The binder covers a mostly helical face of a nucleotide kinase, where exposed aromatic side chains lie between a basic patch and an acidic stretch. The target sequence may represent only one domain of the protein.

Target: MTDLVNHPQHYAEHYDHEVIELTQHLSFCLGNAVKYILRAPFKGTELLDLQKAEWYVRRMVDEFSADECRAQVIARRGNFSSILCSFRNALVTELVLACGRGDKTSLNAVLSDLRENINRRK

Starting design, a minibinder of three helices: SSEIENFRRLIEAVARRAGPDDRDDLAELERLYRRFVEVIERAEDSDDDDDEEVFDEGPELSIRMERIIFKLLSR

In silico complex, binder last:
């Protein structure tokens, strides 16, 4: 019990970095969207996880200003890009970069792509 | 949980900077935070599997708090 709490290994087995190494630089809404997208292939509930991610991305598209979206990326240390790329996930990369630029058009495109992924799995 | 602690730190930071015009926003933020803590602590006590906690009151409270915090920080 205690060992599993201290060393959650499910993400480490599949990625070169812990998901927290990326999400620690992200605010709540974006961080959760990223978490659910990265978890989806490995939890056995892929459709549900993508739907959770879509809920967060939709809130940013519909309700957040460009400035609020930029604020979702809190810090960019020198290795931020390396960590982001290490997950090898185009959707996560596009999502994080769109938010960091405050680019609502790109964010809308990310939402559309996520919705297509969800629809293919229904 | 780390989400409770993260919001606590952010709320403390905005409260230190607050002026009289921020009173209503701070009161709402504190109300949302108290409810958020209740919801999160109840979920942690009853079930560790977050697949069952899809989009209940917790995530909504978090987004509402985040937007008020951003408003107060951007002044």
């Amino acid at each position: 019990m205690t060992d599993l709490v201290n060393h959650p290994q499910h993400y480490a087995e599949h990625y070169d970095h812990e998901v927290i190494e990326l999400t620690q630089h992200l605010s709540f809404c974006l961080g959760n969207a990223v978490k659910y997208i990265l978890r989806a292939p490995f939890k056995g509930t892929e459709l549900l996880d993508l739907q959770k991610a879509e809920w967060y991305v939709r809130r940013m598209v519909d309700e957040f200003s460009a400035d609020e979206c930029r604020a979702q990326v809190i810090a960019r240390r020198g290795n931020f890009s390396s960590i982001l790329c290490s997950f090898r996930n185009a959707l996560v990369t596009e999502l994080v970069l769109a938010c960091g630029r405050g680019d609502k058009t790109s964010l809308n495109a990310v939402l559309s792509d996520l919705r297509e992924n969800i629809n293919r799995r229904k | 949980s780390s989400e409770i602690e993260n919001f606590r730190r952010l709320i403390e930071a905005v409260a230190r900077r607050a002026g009289p015009d921020d009173r209503d926003d701070l009161a709402e933020l504190e109300r949302l935070y108290r409810r958020f803590v209740e919801v999160i602590e109840r979920a942690e006590d009853s079930d560790d599997d977050d697949d069952e906690e899809v989009f209940d009151e917790g995530p909504e409270l978090s987004i509402r708090m985040e937007r008020i915090i951003f408003k107060l920080l951007s002044r």

All structures here are computed, and the binding effects estimated from them have not been tested by experiment. Changes always refer to the binder, and target residues are identified as such.

## Design 1

On this prediction, L10Q/F55R/P59S would make binding stronger than in the starting design. In helix 3, R55 keeps the old phenylalanine's packing on target W55 and Y56 but leaves K52, while S59 retains only target W55. Removing proline probably relaxes the helix. The pose shifts, and in helix 1 Q10 grazes target I74, S2 meets target Q24 and N6 hydrogen bonds to that residue's backbone. No single change can be credited, and all carry forward in the current lead.

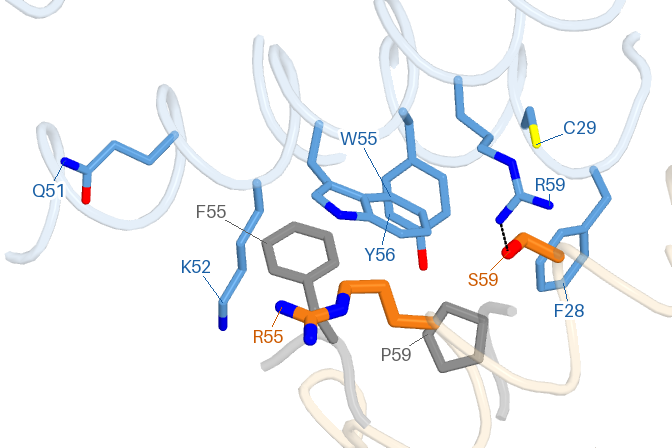
P59S and F55R near target K52, W55 and Y56, with old side chains gray, new ones orange and target residues blue. Throughout, dashed lines are the polar contacts of just the one model drawn; the text follows the consensus of the predictions, so the two can differ.

## Design 2

The N6E/R55F/R67K variant should bind less tightly than the current lead. E6 loses the hydrogen bond to the target Q24 backbone, plausibly because a carboxylate cannot donate one. In helix 3, K67 keeps the salt bridge to target E68 but drops the one to E63. As the pose shifts, F55 trades target W55 for Y36 and K52.

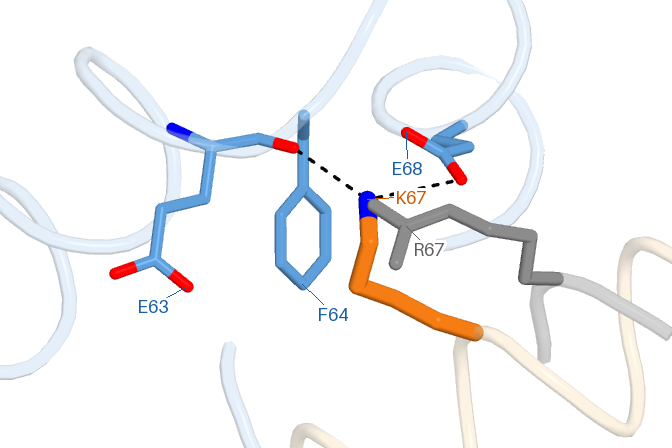
R67K beside target E63, F64 and E68.

## Design 3

For N6Q/E66V/R67P, predicted affinity falls sharply, and the complex cannot be modelled reliably. Valine cannot make E66's hydrogen bond to target Q72. Proline removes R67's salt bridges to target E63 and E68 and may also distort helix 3.

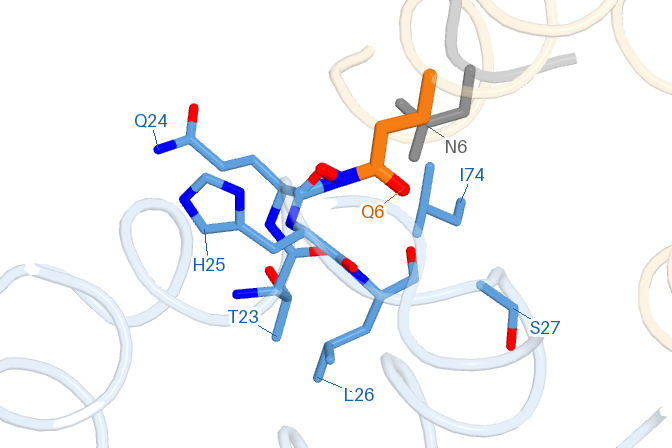
N6Q near target Q24, L26 and I74.

## Design 4

Grafting R55H/R67V/F70N onto the current lead greatly loosens its predicted grip, leaving the pose uncertain. Likely costs are the positive charge facing target E63 and E68 and the broad F70 ring that lay against target D67 and E68.

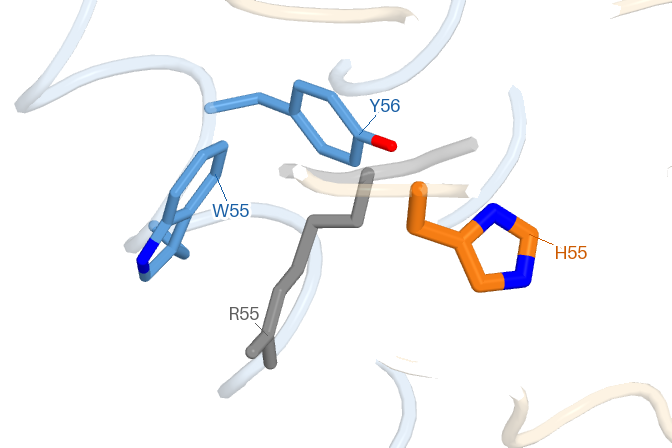
R55H, overlaid on the earlier pose, beside target W55 and Y56.

## Design 5

With S2I/R55F/D56E, the result is a much looser binder in the prediction. I2 still touches target Q24, F55 adds target K52 to W55 and Y56, and E56 gives up only a glancing contact with target W55. S59 even gains a hydrogen bond to target Y56, so the contacts do not explain the drop.

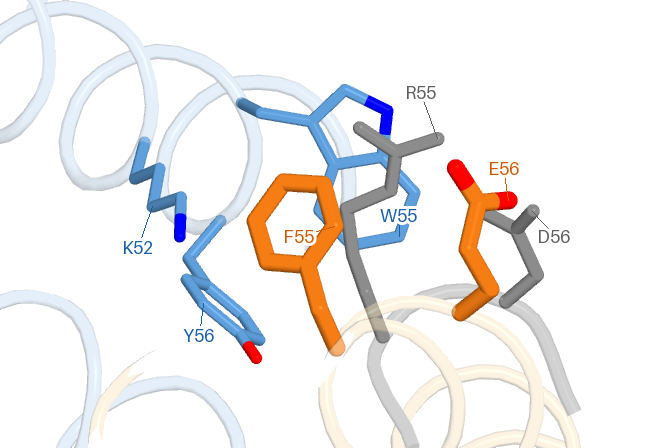
R55F and D56E near target K52, W55 and Y56.

## Design 6

Flag on S2M/D49Y/G58W: a large predicted affinity loss, with no dependable pose. G58 in helix 3 only brushed target F28, and tryptophan may not fit there. In the preceding loop, Y49 removes a negative charge near target R39.

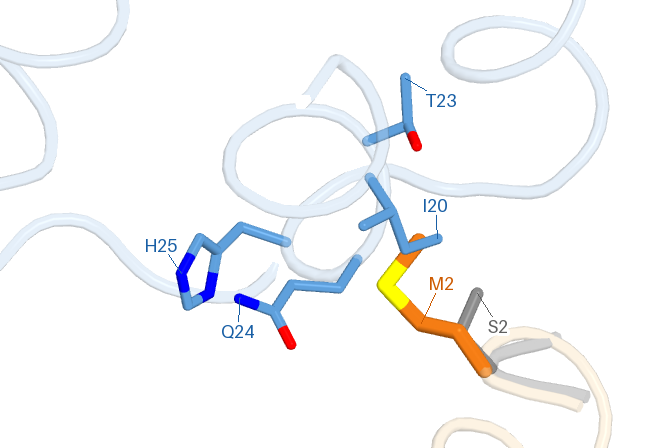
S2M, overlaid on the earlier pose, near target I20 and Q24.

## Design 7

On this prediction, R55F/I63Y would make binding much weaker. Y63 still meets target R59, E63 and F64 but loses isoleucine's contact with C29, suggesting a poor fit for the larger ring. F55 adds target Y36 and K52, yet every design restoring this phenylalanine has fared worse, though always with other changes.

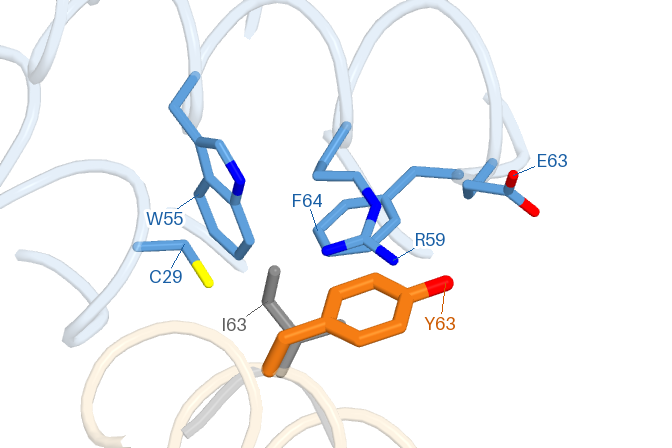
I63Y near target C29, R59 and F64, with the old binder overlaid on the new pose.

## Design 8

The E3P/R67K variant should bind more tightly, and it becomes the current lead. P3 touches target F28 as glutamate did, but proline offers the ring a nonpolar surface and is well tolerated at the start of a helix. K67 gives up the salt bridge to target E63, keeps its bonds to the E63 backbone and to E68, and adds packing on target F64. Either change could be responsible, and the loss in design 2 evidently did not rule out lysine.

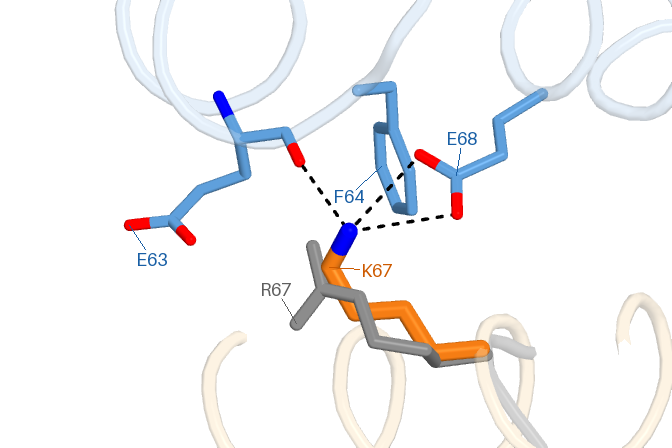
R67K beside target E63, F64 and E68.

## Design 9

For S2V/D24A, predicted affinity stays about level, and neither change is kept. V2 rests on target I20 and Q24, where serine no longer had a steady contact. Position 24 in helix 2 stays off the interface. D49 loses a salt bridge to target R39, which may offset the new packing.

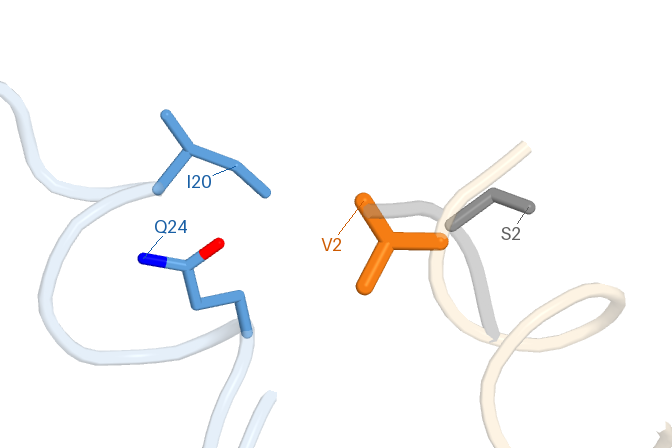
S2V beside target I20 and Q24.

## Design 10

Grafting F36A/E60V/E66G onto the current lead severely loosens its predicted grip, and no trustworthy pose emerges. The changes remove helix 2's F36 ring from target F28, E60's salt bridge to target R59 and E66's hydrogen bond to target Q72. Glycine may also destabilize helix 3.

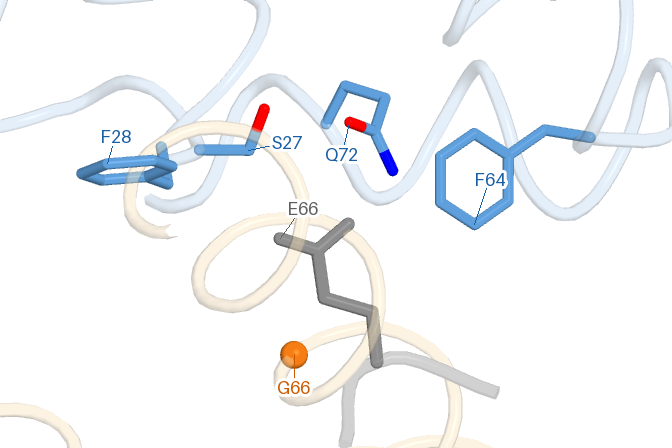
E66G, overlaid on the earlier pose, near target F64 and Q72.

## Design 11

With S2V/S46A/E66D, the result is a tighter binder in the prediction, and it becomes the current lead. V2 again covers target I20 and Q24, while position 46 in helix 2 remains out of contact. D66 keeps glutamate's packing on target F64 and hydrogen bond to Q72. Since S2V brought no net gain in design 9, the shorter, less flexible acid or alanine's preference for helices may contribute, but neither is isolated.

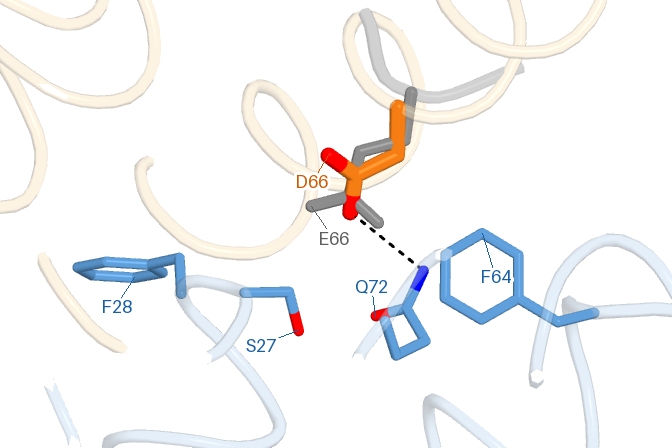
E66D near target F28, F64 and Q72.

## Design 12

Flag on V2I/Q10M/D66T: a steep predicted affinity loss. I2 matches valine's contacts, and M10 loses only a faint touch on target I74. T66 stays on target F64 but no longer bonds to Q72, and N6 loses its bond to the target Q24 backbone. These missing hydrogen bonds are the likeliest cost.

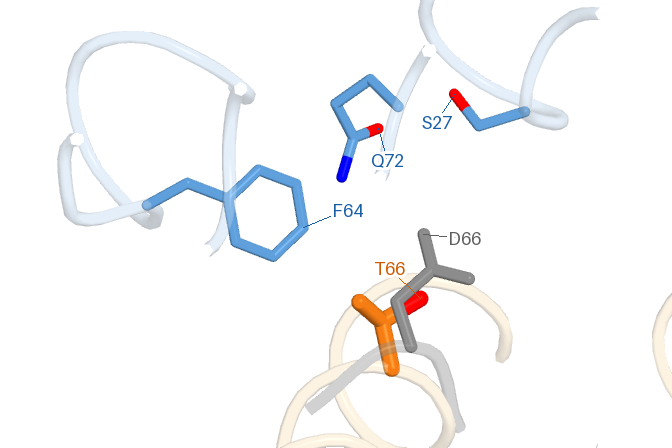
D66T near target S27, F64 and Q72.

## Design 13

On this prediction, Q10T/F36M/D50T would make binding weaker. In the loop, D50 formed salt bridges with target R39, K43 and K52 and a hydrogen bond with Y36. Neutral T50 keeps none of them, which probably explains much of the loss. M36 still meets target F28, although I40 slips off it, and T10 leaves target I74.

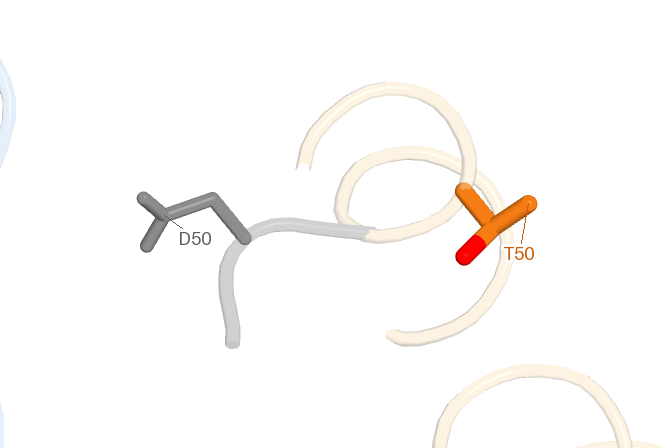
D50T, with the old binder overlaid on the new pose and no target residue close enough to draw.

## Design 14

The F36V/I63D/K67S variant should bind far less tightly, and its placement is unreliable. Aspartate puts a charge where I63 lay against target C29 and F64, close to acidic target E63. Serine cannot replace K67's salt bridge to target E68, and valine offers target F28 less surface.

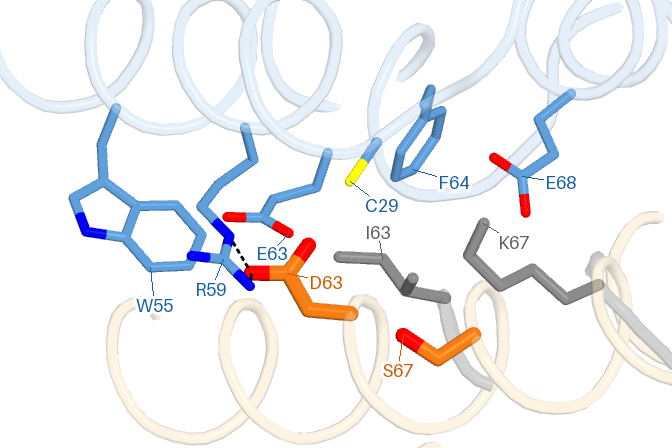
I63D and K67S near target C29, E63, F64 and E68.

## Design 15

For N6Q/R55Y/I63D, predicted affinity falls steeply, again without a credible pose. The recurrence of I63D supports the idea that this spot disfavors an acid. However, the longer Q6 could also miss the target Q24 backbone, and Y55 could sit differently on target W55 and Y56.

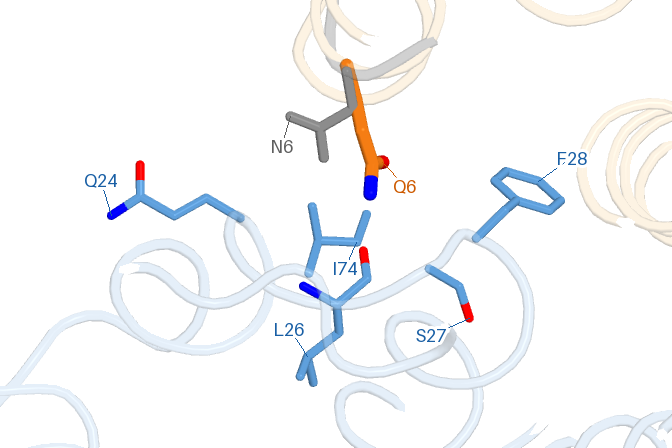
N6Q, overlaid on the earlier pose, near target Q24, F28 and I74.

## Design 16

Grafting F36W/D50E/F70R onto the current lead greatly loosens its predicted grip, and the binding mode is unresolved. E50 preserves the charge but may overreach the basic patch, W36 may crowd target F28, and R70 replaces the ring lying on target D67 and E68.

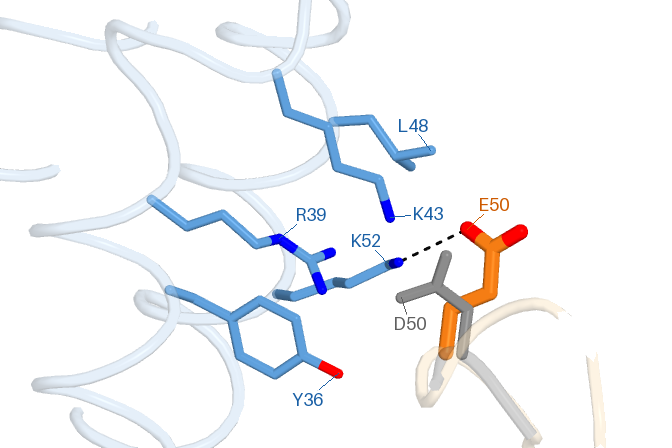
D50E near target Y36, R39, K43 and K52.

## Design 17

With R55N/K67N, the result is a looser binder in the prediction. The pose shifts, and N55 gives up packing on target W55 and Y56 for contact with F28 and a backbone hydrogen bond to Y56. N67 keeps only a hydrogen bond to target E68, and D50 loses target K52. Short neutral amides seem poor substitutes for the long basic side chains.

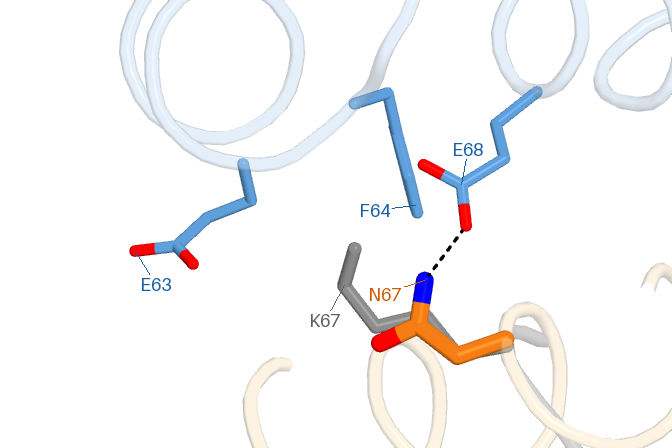
K67N beside target E63, F64 and E68.

## Design 18

Flag on R23Q/D24A/Y33F: no appreciable change in predicted affinity, so the current lead stays. These helix 2 positions lack steady target contacts both before and after, which fits the level result.

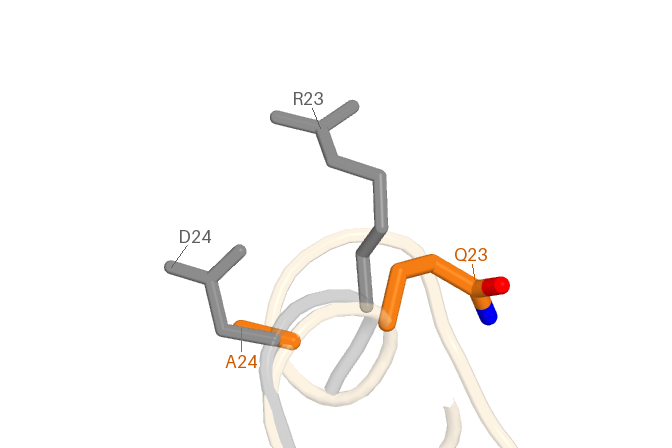
R23Q and D24A, with no target residue close enough to draw.

## Design 19

On this prediction, I63N/K67Y/F70R would make binding weaker. N63 keeps target F64 and bonds to E68 but leaves C29, R59 and E63. Y67 loses all of lysine's contacts. R70 moves from target D67 and E68 to A71, forming no salt bridge despite its charge. New bonds from N6 to the backbone of target T23 and L26 apparently do not compensate.

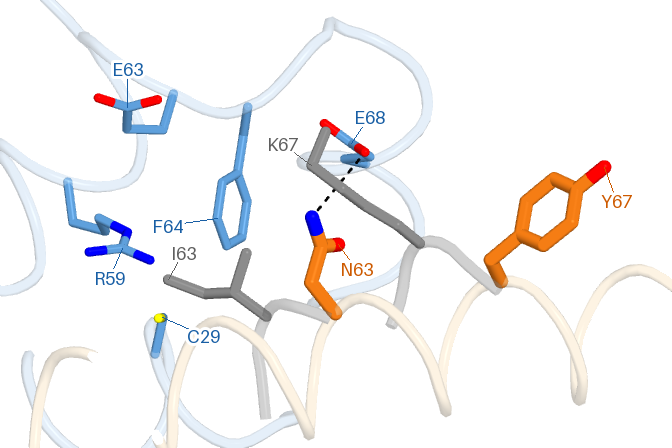
I63N and K67Y near target C29, R59, F64 and E68.

## What the target asks of a binder

The best overall is design 11, predicted to bind far more tightly than the start, with a confidently modelled interface. It carries S2V/E3P/L10Q/S46A/F55R/P59S/E66D/R67K.

Final sequence: SVPIENFRRQIEAVARRAGPDDRDDLAELERLYRRFVEVIERAEDADDDDDEEVRDEGSELSIRMDKIIFKLLSR

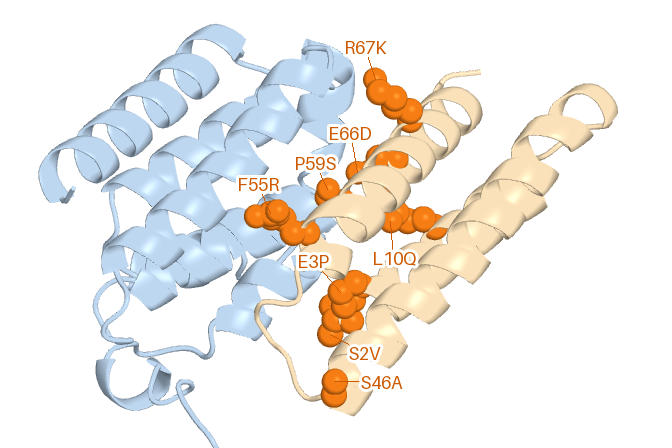
The final complex, with the target pale blue, the binder pale orange and side chains that differ from the start as orange spheres.

The predictions favor a largely nonpolar cover for target F28, supplied by binder P3, F36, I40 and V54 along with S62. Helix 3 carries much of the rest: R55 and S59 against target W55, aliphatic I63 against target C29 and F64, and aromatic F70 along target D67 and E68.

They also favor matched charges, with D50 in the basic patch of target R39, K43 and K52, E60 opposite target R59, and lysine or arginine at 67 facing target E68. Hydrogen bonds complete the interface, from an acid at 66 to target Q72 and from N6 to the target Q24 backbone, beside the packing of V2.

On these predictions, avoid polar or bulky residues at 63, neutral ones at 50, 66 and 67, phenylalanine at 55, and proline within helix 3. Because the changes always come in groups, these preferences are inferences, and extra contacts alone do not guarantee better predicted binding.